Scientist: The target is the helicase-associated domain-containing protein from Sinomonas atrocyanea.

Target sequence: MNRDLHTRFGRDITGLPALRQQGEQEFAARANELSAFMRERDRAPEAAAAHDAAEARLGSWLDGQRAADRRGRLSPHRADALQGVLGRGWSSAR

Starting antibody Fv, numbered sequentially along each chain: VH: EVQLLESGGGLVQPGGSLRLSCAASGFTFSESPMGWVRQAPGKGLEWVSSISDSGSSTYYADSVKGRFTISRDNSKNTLYLQMNSLRAEDTAVYYCAKYSVYLPSSPLDYWGQGTLVTVSS VL: DIQMTQSPSSLSASVGDRVTITCRASQYVSDVLNWYQQKPGKAPKLLIYSASSLASGVPSRFSGSGSGTDFTLTISSLQPEDFATYYCQQDFGEPDTFGQGTKVEIK

Structure prediction before any mutation:
Amino acid sequence: MNRDLHTRFGRDITGLPALRQQGEQEFAARANELSAFMRERDRAPEAAAAHDAAEARLGSWLDGQRAADRRGRLSPHRADALQGVLGRGWSSAR
Amino acid sequence: EVQLLESGGGLVQPGGSLRLSCAASGFTFSESPMGWVRQAPGKGLEWVSSISDSGSSTYYADSVKGRFTISRDNSKNTLYLQMNSLRAEDTAVYYCAKYSVYLPSSPLDYWGQGTLVTVSS
Amino acid sequence: DIQMTQSPSSLSASVGDRVTITCRASQYVSDVLNWYQQKPGKAPKLLIYSASSLASGVPSRFSGSGSGTDFTLTISSLQPEDFATYYCQQDFGEPDTFGQGTKVEIK
């Protein structure tokens, strides 16, 4: 039996379902926005973008994800997703 | 409902040891990084230690490094803090706290009631 | 270490007052800045995460702002239940650090 299948089915009763769903939807939305930014600009968004508030917010969010990964706060699923978008060494301080 | 219940505090002499436990329920413990935060009487909050969801990474304040060991047993939903070589300045209420894995700033979104450790010479 | 400096350390205010508490980080912390409320004899409670987002169940009279190094917690109209000590906290850099706290007392 696949443990992942059992875990998905059996673990919903122990968590915070509404907060988990909201948090995962928000992460997916930011990751999609990041992927689109990378495709359009061929670079990561910067928190210091003075005339692009959307880029500044996305860059600040990404800085937070980098810190979370370095601090042991980021789930493996989220770390894998961001590595897929940004490549190796994505969480190094800049 | 998330619950964190600390135990194991008490009175101990300098140089002694204590082991704190934190029983967790109401969330998927194995997916959450955990931490210990202490508060000396009449003082502010001080981060002590944190541990990754799997237990593979551990982090310590300089003031406790080499004396304290954080660990977890994900099969028992329990967090531990082994405190050795205790000093008077370790006297505090010790809080078990859960990091959010869903919120971007990884706040400590749930805290236990605390357990008092008194180190008296 | 990233030092978090709160101002003021304490204040006296009346119900209905607007209260502002500041927190300054010694280094850039992005918006990885949280605020906690603590009442005597109780555990801290998450109030604000990501500098400006309210935690579940927190009244809208609380607001947070800032990014980078300078952050502010505001209570627009102080209520009796808001008399407490407030702490900022960064988790951007190791080690995690808290401000020294701001005690809000009844005038």

Colleague: All the structures and binding effects we discuss are predicted by computer, and none is measured.

Scientist: The first round puts asparagine in place of heavy-chain Ser32 and glycine in place of heavy-chain Ser56. What happens?

Colleague: The design ranks about the same, so the start remains the parent sequence. Neither position, in CDR-H1 or CDR-H2, keeps a steady hold on the target before or after.

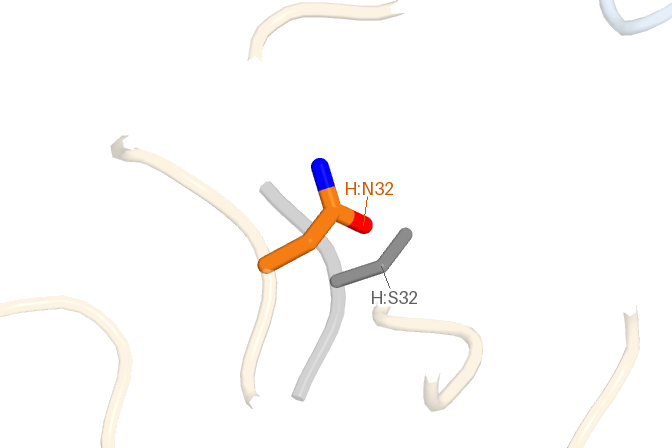
Asparagine in place of heavy-chain Ser32, with the old side chain gray and the new orange; target residues, blue in close-ups, are too distant to appear. These views use one predicted model apiece and draw its polar contacts as dashes; the text goes by what most predictions agree on, which may be fewer bonds.

Scientist: What about methionine in place of heavy-chain Glu31, with serine in place of light-chain Asp31?

Colleague: The ranking hardly moves, and neither is kept. Heavy-chain position 31 has no lasting contact, and either light-chain residue only grazes target Ser60. The pose shifts, and among other exchanges light-chain Ser30 takes over from light-chain Tyr28 at target Asp63, so gains may offset losses.

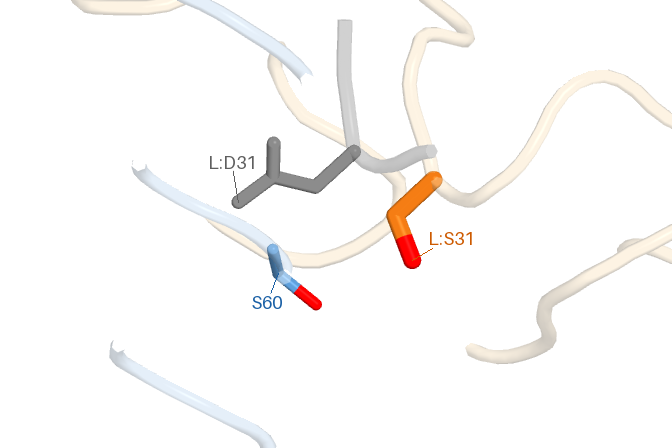
Serine in place of light-chain Asp31, beside target Ser60.

Scientist: And glutamate in place of heavy-chain Pro33, plus glutamine in place of light-chain Gly93?

Colleague: That ranks level with the parent sequence, which stays. Glu33 rests against target Arg73 as proline does and adds a salt bridge, while position 93 still just brushes target Arg71. Heavy-chain Tyr59 loses its contacts with target Arg71 and Gly72, perhaps cancelling any benefit from the new charge pair.

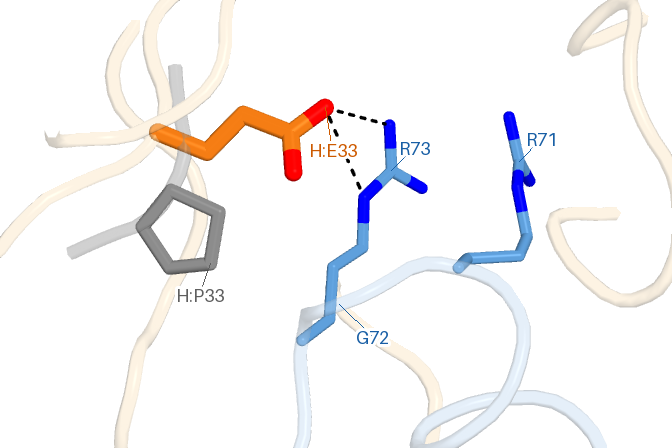
Glutamate in place of heavy-chain Pro33, with target Arg71, Gly72 and Arg73.

Scientist: How does phenylalanine in place of heavy-chain Tyr110 fare, together with aspartate in place of light-chain Gly93?

Colleague: It ranks better and becomes the parent sequence. In CDR-H3, tyrosine scarcely reaches target Leu16, whereas phenylalanine lies against target Gly15, Leu16 and Leu19. Shedding the hydroxyl plausibly suits that nonpolar patch. In CDR-L3, position 93 goes from grazing target Arg71 to a salt bridge with target Arg70. Light-chain Tyr49 also gains a hydrogen bond to target Glu26. Either change, or both, could be responsible.

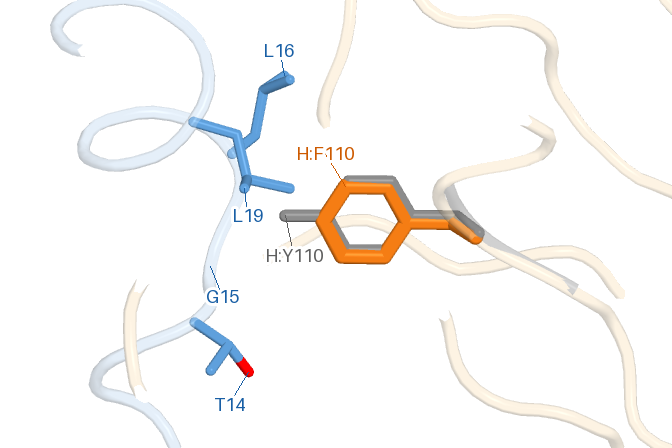
Phenylalanine in place of heavy-chain Tyr110, with the old binder overlaid on the new pose, near target Thr14, Gly15, Leu16 and Leu19.

Scientist: Next come leucine in place of light-chain Ala55 and asparagine in place of light-chain Asp91.

Colleague: This pair ranks better, and both carry forward. Alanine in CDR-L2 only skims target Leu19 and Gln22, while the longer leucine makes hydrophobic contact with Leu19. Position 91 trades salt bridges to target Arg71 and Arg73 for a backbone hydrogen bond to Arg71. Heavy-chain Asp109 also settles against target Leu19. Covering that leucine may outweigh the lost charge pairs, but the round doesn't separate the two changes.

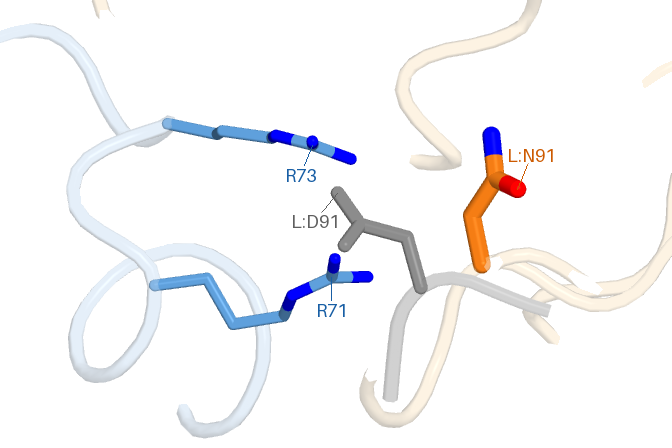
Asparagine in place of light-chain Asp91, with target Arg71 and Arg73.

Scientist: What does glycine in place of heavy-chain Tyr102 do?

Colleague: The design ranks far worse, so tyrosine stays. Its ring lies against target Leu16 and Arg20, and glycine preserves only the backbone hydrogen bond to target Arg78. Heavy-chain Phe110 also loses target Gly15. The missing ring is the likely cost, and glycine may loosen CDR-H3 too.

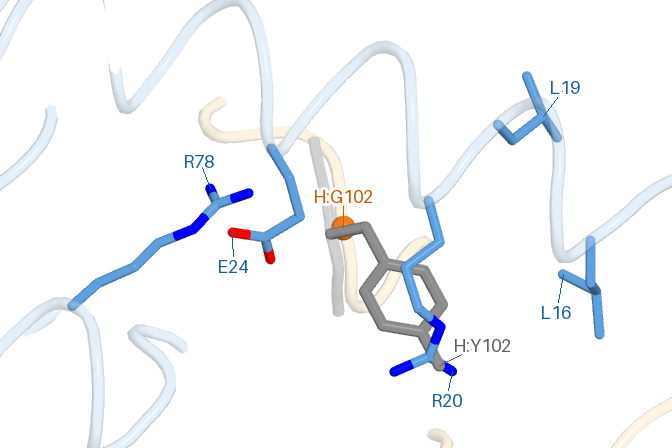
Glycine in place of heavy-chain Tyr102, among target Leu16, Leu19, Arg20, Glu24 and Arg78.

Scientist: And glutamate in place of heavy-chain Ser106?

Colleague: It ranks far worse and is dropped. Serine hardly meets target Arg73, while glutamate presses against target Ala68 and Arg73 and forms a salt bridge with Arg71. However, light-chain Asp96 loses its bridge to target Arg73, and heavy-chain Phe110 leaves target Leu16. The larger acid seems to disturb more than it supplies.

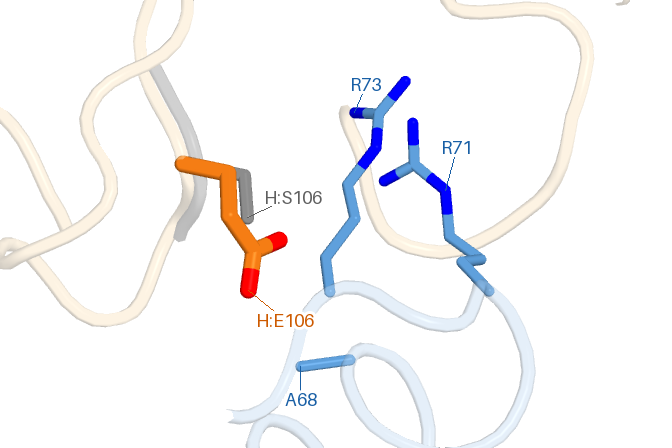
Glutamate in place of heavy-chain Ser106, with target Ala68, Arg71 and Arg73.

Scientist: Suppose the heavy chain has aspartate in place of Tyr99 and leucine in place of Pro104.

Colleague: Then it ranks worse, and the parent sequence stands. Position 99 exchanges ring packing against target Arg73 for a salt bridge. Leucine lies against target Glu26 and Phe27, where proline makes only glancing contacts. Meanwhile heavy-chain Phe110 loses target Gly15 and Leu16, which may explain the decline, though neither change can be blamed alone.

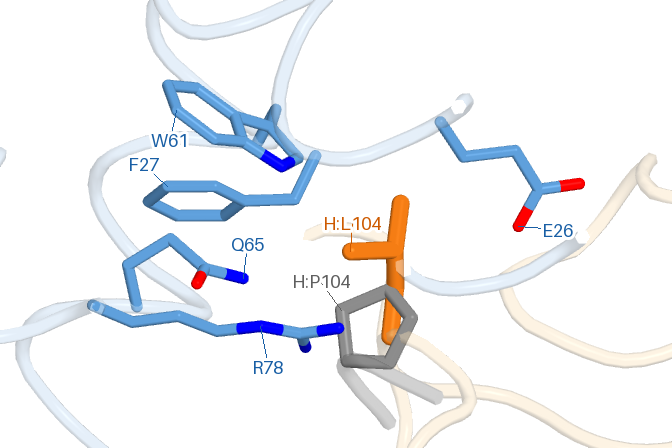
Leucine in place of heavy-chain Pro104, with target Glu26, Phe27, Trp61, Gln65 and Arg78.

Scientist: How about valine in place of heavy-chain Asp109?

Colleague: Valine ranks far worse and isn't kept. Both residues contact target Leu19, but heavy-chain Tyr102 now loses target Leu16, and light-chain Tyr28 loses target Arg94. Although valine looks a natural partner for leucine, its branching or lack of charge may reshape the base of CDR-H3.

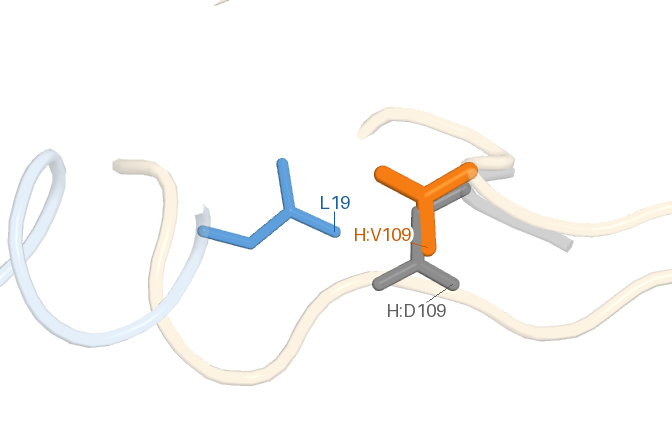
Valine in place of heavy-chain Asp109, beside target Leu19.

Scientist: What comes of leucine in place of light-chain Asp93?

Colleague: A worse ranking, so aspartate remains. In the current parent sequence, Asp93 no longer bridges to target Arg70 and merely brushes target Arg71, as leucine does. Those contacts don't explain the result. The effect may be indirect, since light-chain Tyr28 and Ser30 lose packing against target Arg94 and Asp63, respectively.

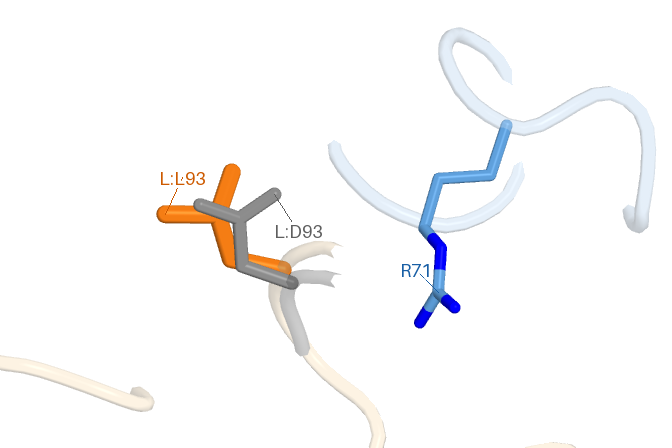
Leucine in place of light-chain Asp93, beside target Arg71.

Scientist: And aspartate in place of heavy-chain Pro104?

Colleague: That ranks better, giving a new parent sequence. Proline only skims target Glu26, Gln65 and Ala68. Aspartate hydrogen-bonds to target Trp61 and Gln65 and forms a salt bridge with target Arg78. These side chains can all donate hydrogen bonds, so a carboxylate probably complements them as proline cannot.

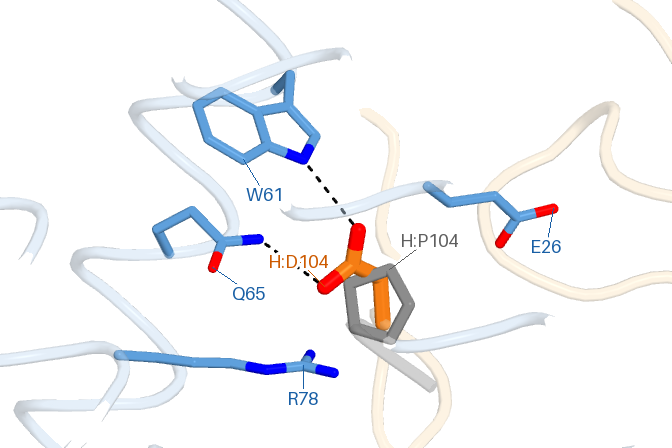
Aspartate in place of heavy-chain Pro104, with target Glu26, Trp61, Gln65 and Arg78.

Scientist: The next round has histidine in place of light-chain Tyr28 and isoleucine in place of light-chain Leu54.

Colleague: Together they rank worse, and both are discarded. Tyrosine rests against target Asp63 and hydrogen-bonds to it, while the shorter histidine finds no steady partner. Position 54 keeps its backbone hydrogen bond to target Gln22. That points toward position 28 without isolating it, and heavy-chain Tyr102 also loses its hydrogen bond to target Arg20.

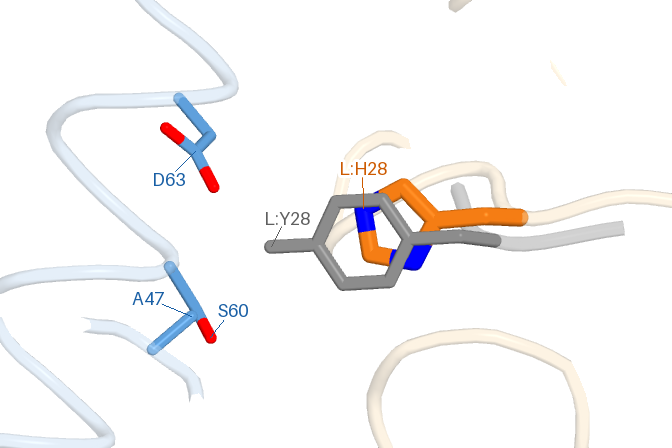
Histidine in place of light-chain Tyr28, with target Ala47, Ser60 and Asp63.

Scientist: What about alanine in place of heavy-chain Asp104, with proline in place of light-chain Tyr49?

Colleague: It ranks about the same, leaving the parent sequence unchanged. Alanine gives up aspartate's polar bonds and only grazes target Trp61 and Gln65. Proline loses the framework tyrosine's packing and hydrogen bonds with target Gln22 and Glu26. Elsewhere, heavy-chain Phe110 gains target Ile13 and Gly15, and light-chain Lys45 bonds to the backbone of target Asp12. That may compensate, though the contacts don't fully explain the tie.

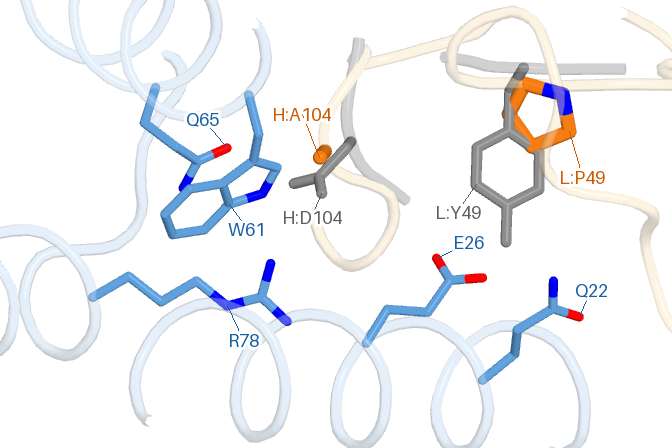
Alanine in place of heavy-chain Asp104 and proline in place of light-chain Tyr49, with target Gln22, Glu26, Trp61, Gln65 and Arg78.

Scientist: And tyrosine in place of heavy-chain Phe27?

Colleague: The ranking is essentially unchanged, and phenylalanine stays. Either ring only just reaches target Leu16, and the added hydroxyl finds no partner on the target.

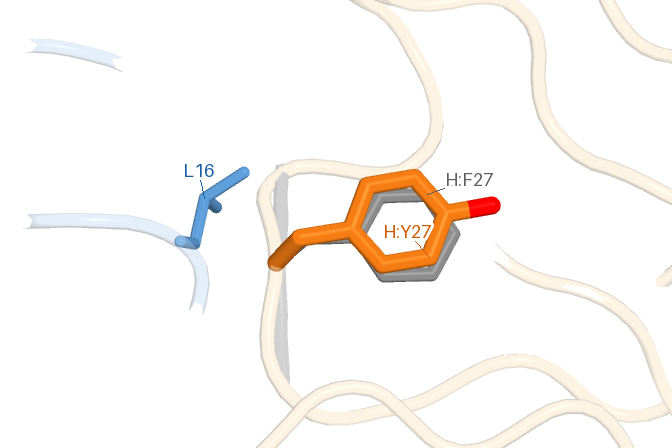
Tyrosine in place of heavy-chain Phe27, beside target Leu16.

Scientist: How do histidine in place of light-chain Tyr49 and phenylalanine in place of light-chain Leu55 fare?

Colleague: They rank worse and are set aside. Histidine merely brushes target Glu26, losing tyrosine's hold on it and on target Gln22. Phenylalanine contacts target Leu19 as leucine does, but heavy-chain Asp109 loses that contact, and heavy-chain Tyr102 loses its hydrogen bond to target Arg20. Shorter reach at 49 or crowding at 55 could be the cause.

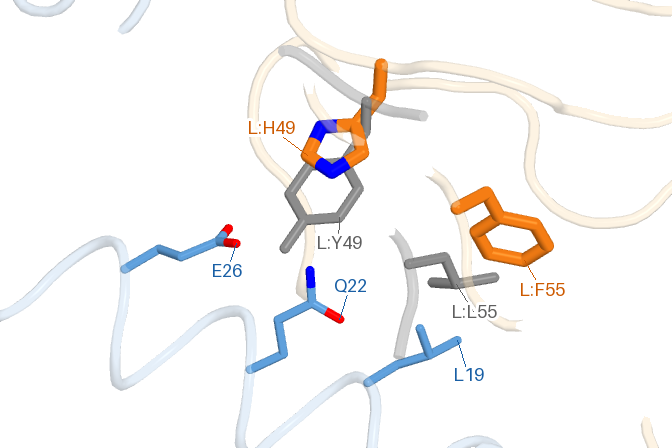
Histidine in place of light-chain Tyr49 and phenylalanine in place of light-chain Leu55, with target Leu19, Gln22 and Glu26.

Scientist: Which design is best overall?

Colleague: The parent sequence from round eleven, which ranks far better than the start and has a confidently predicted interface. It carries heavy-chain Asp104 and Phe110 and light-chain Leu55, Asn91 and Asp93.

Its sequence is: VH: EVQLLESGGGLVQPGGSLRLSCAASGFTFSESPMGWVRQAPGKGLEWVSSISDSGSSTYYADSVKGRFTISRDNSKNTLYLQMNSLRAEDTAVYYCAKYSVYLDSSPLDFWGQGTLVTVSS VL: DIQMTQSPSSLSASVGDRVTITCRASQYVSDVLNWYQQKPGKAPKLLIYSASSLLSGVPSRFSGSGSGTDFTLTISSLQPEDFATYYCQQNFDEPDTFGQGTKVEIK

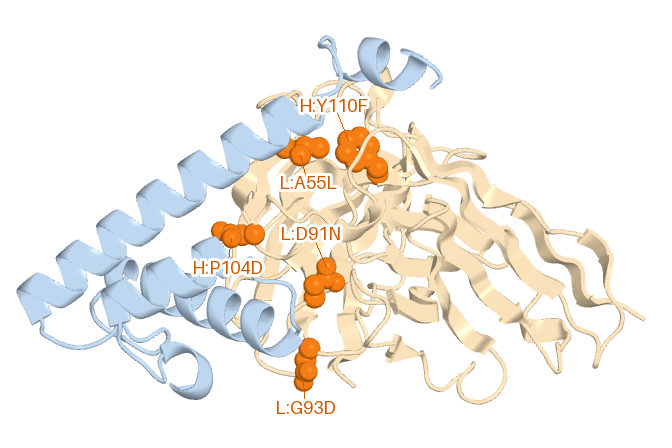
The whole final complex, with the target pale blue, the binder pale orange and side chains that differ from the start as orange spheres.

Scientist: So what does this target want from a binder?

Colleague: The predictions favor covering target Leu16 and Leu19 with aromatic rings at heavy-chain 102 and 110 and leucine at light-chain 55, although only Tyr102 is tested alone. They favor aspartate at heavy-chain 109 and light-chain 93, and at heavy-chain 104, facing target Trp61, Gln65 and Arg78. Light-chain Tyr28 and Tyr49 supply packing and hydrogen bonds to target Asp63 and Glu26, while light-chain Asp96 pairs with target Arg71 and Arg73. Heavy-chain Asp104 and light-chain Tyr49 aren't indispensable, since one variant lacking both holds level.

The predictions argue against removing the ring at heavy-chain 102, putting valine at heavy-chain 109 or leucine at light-chain 93, and enlarging heavy-chain Ser106 to glutamate. Extra salt bridges to target Arg71 or Arg73 bring no predicted gain in these rounds, where each comes with lost contacts elsewhere.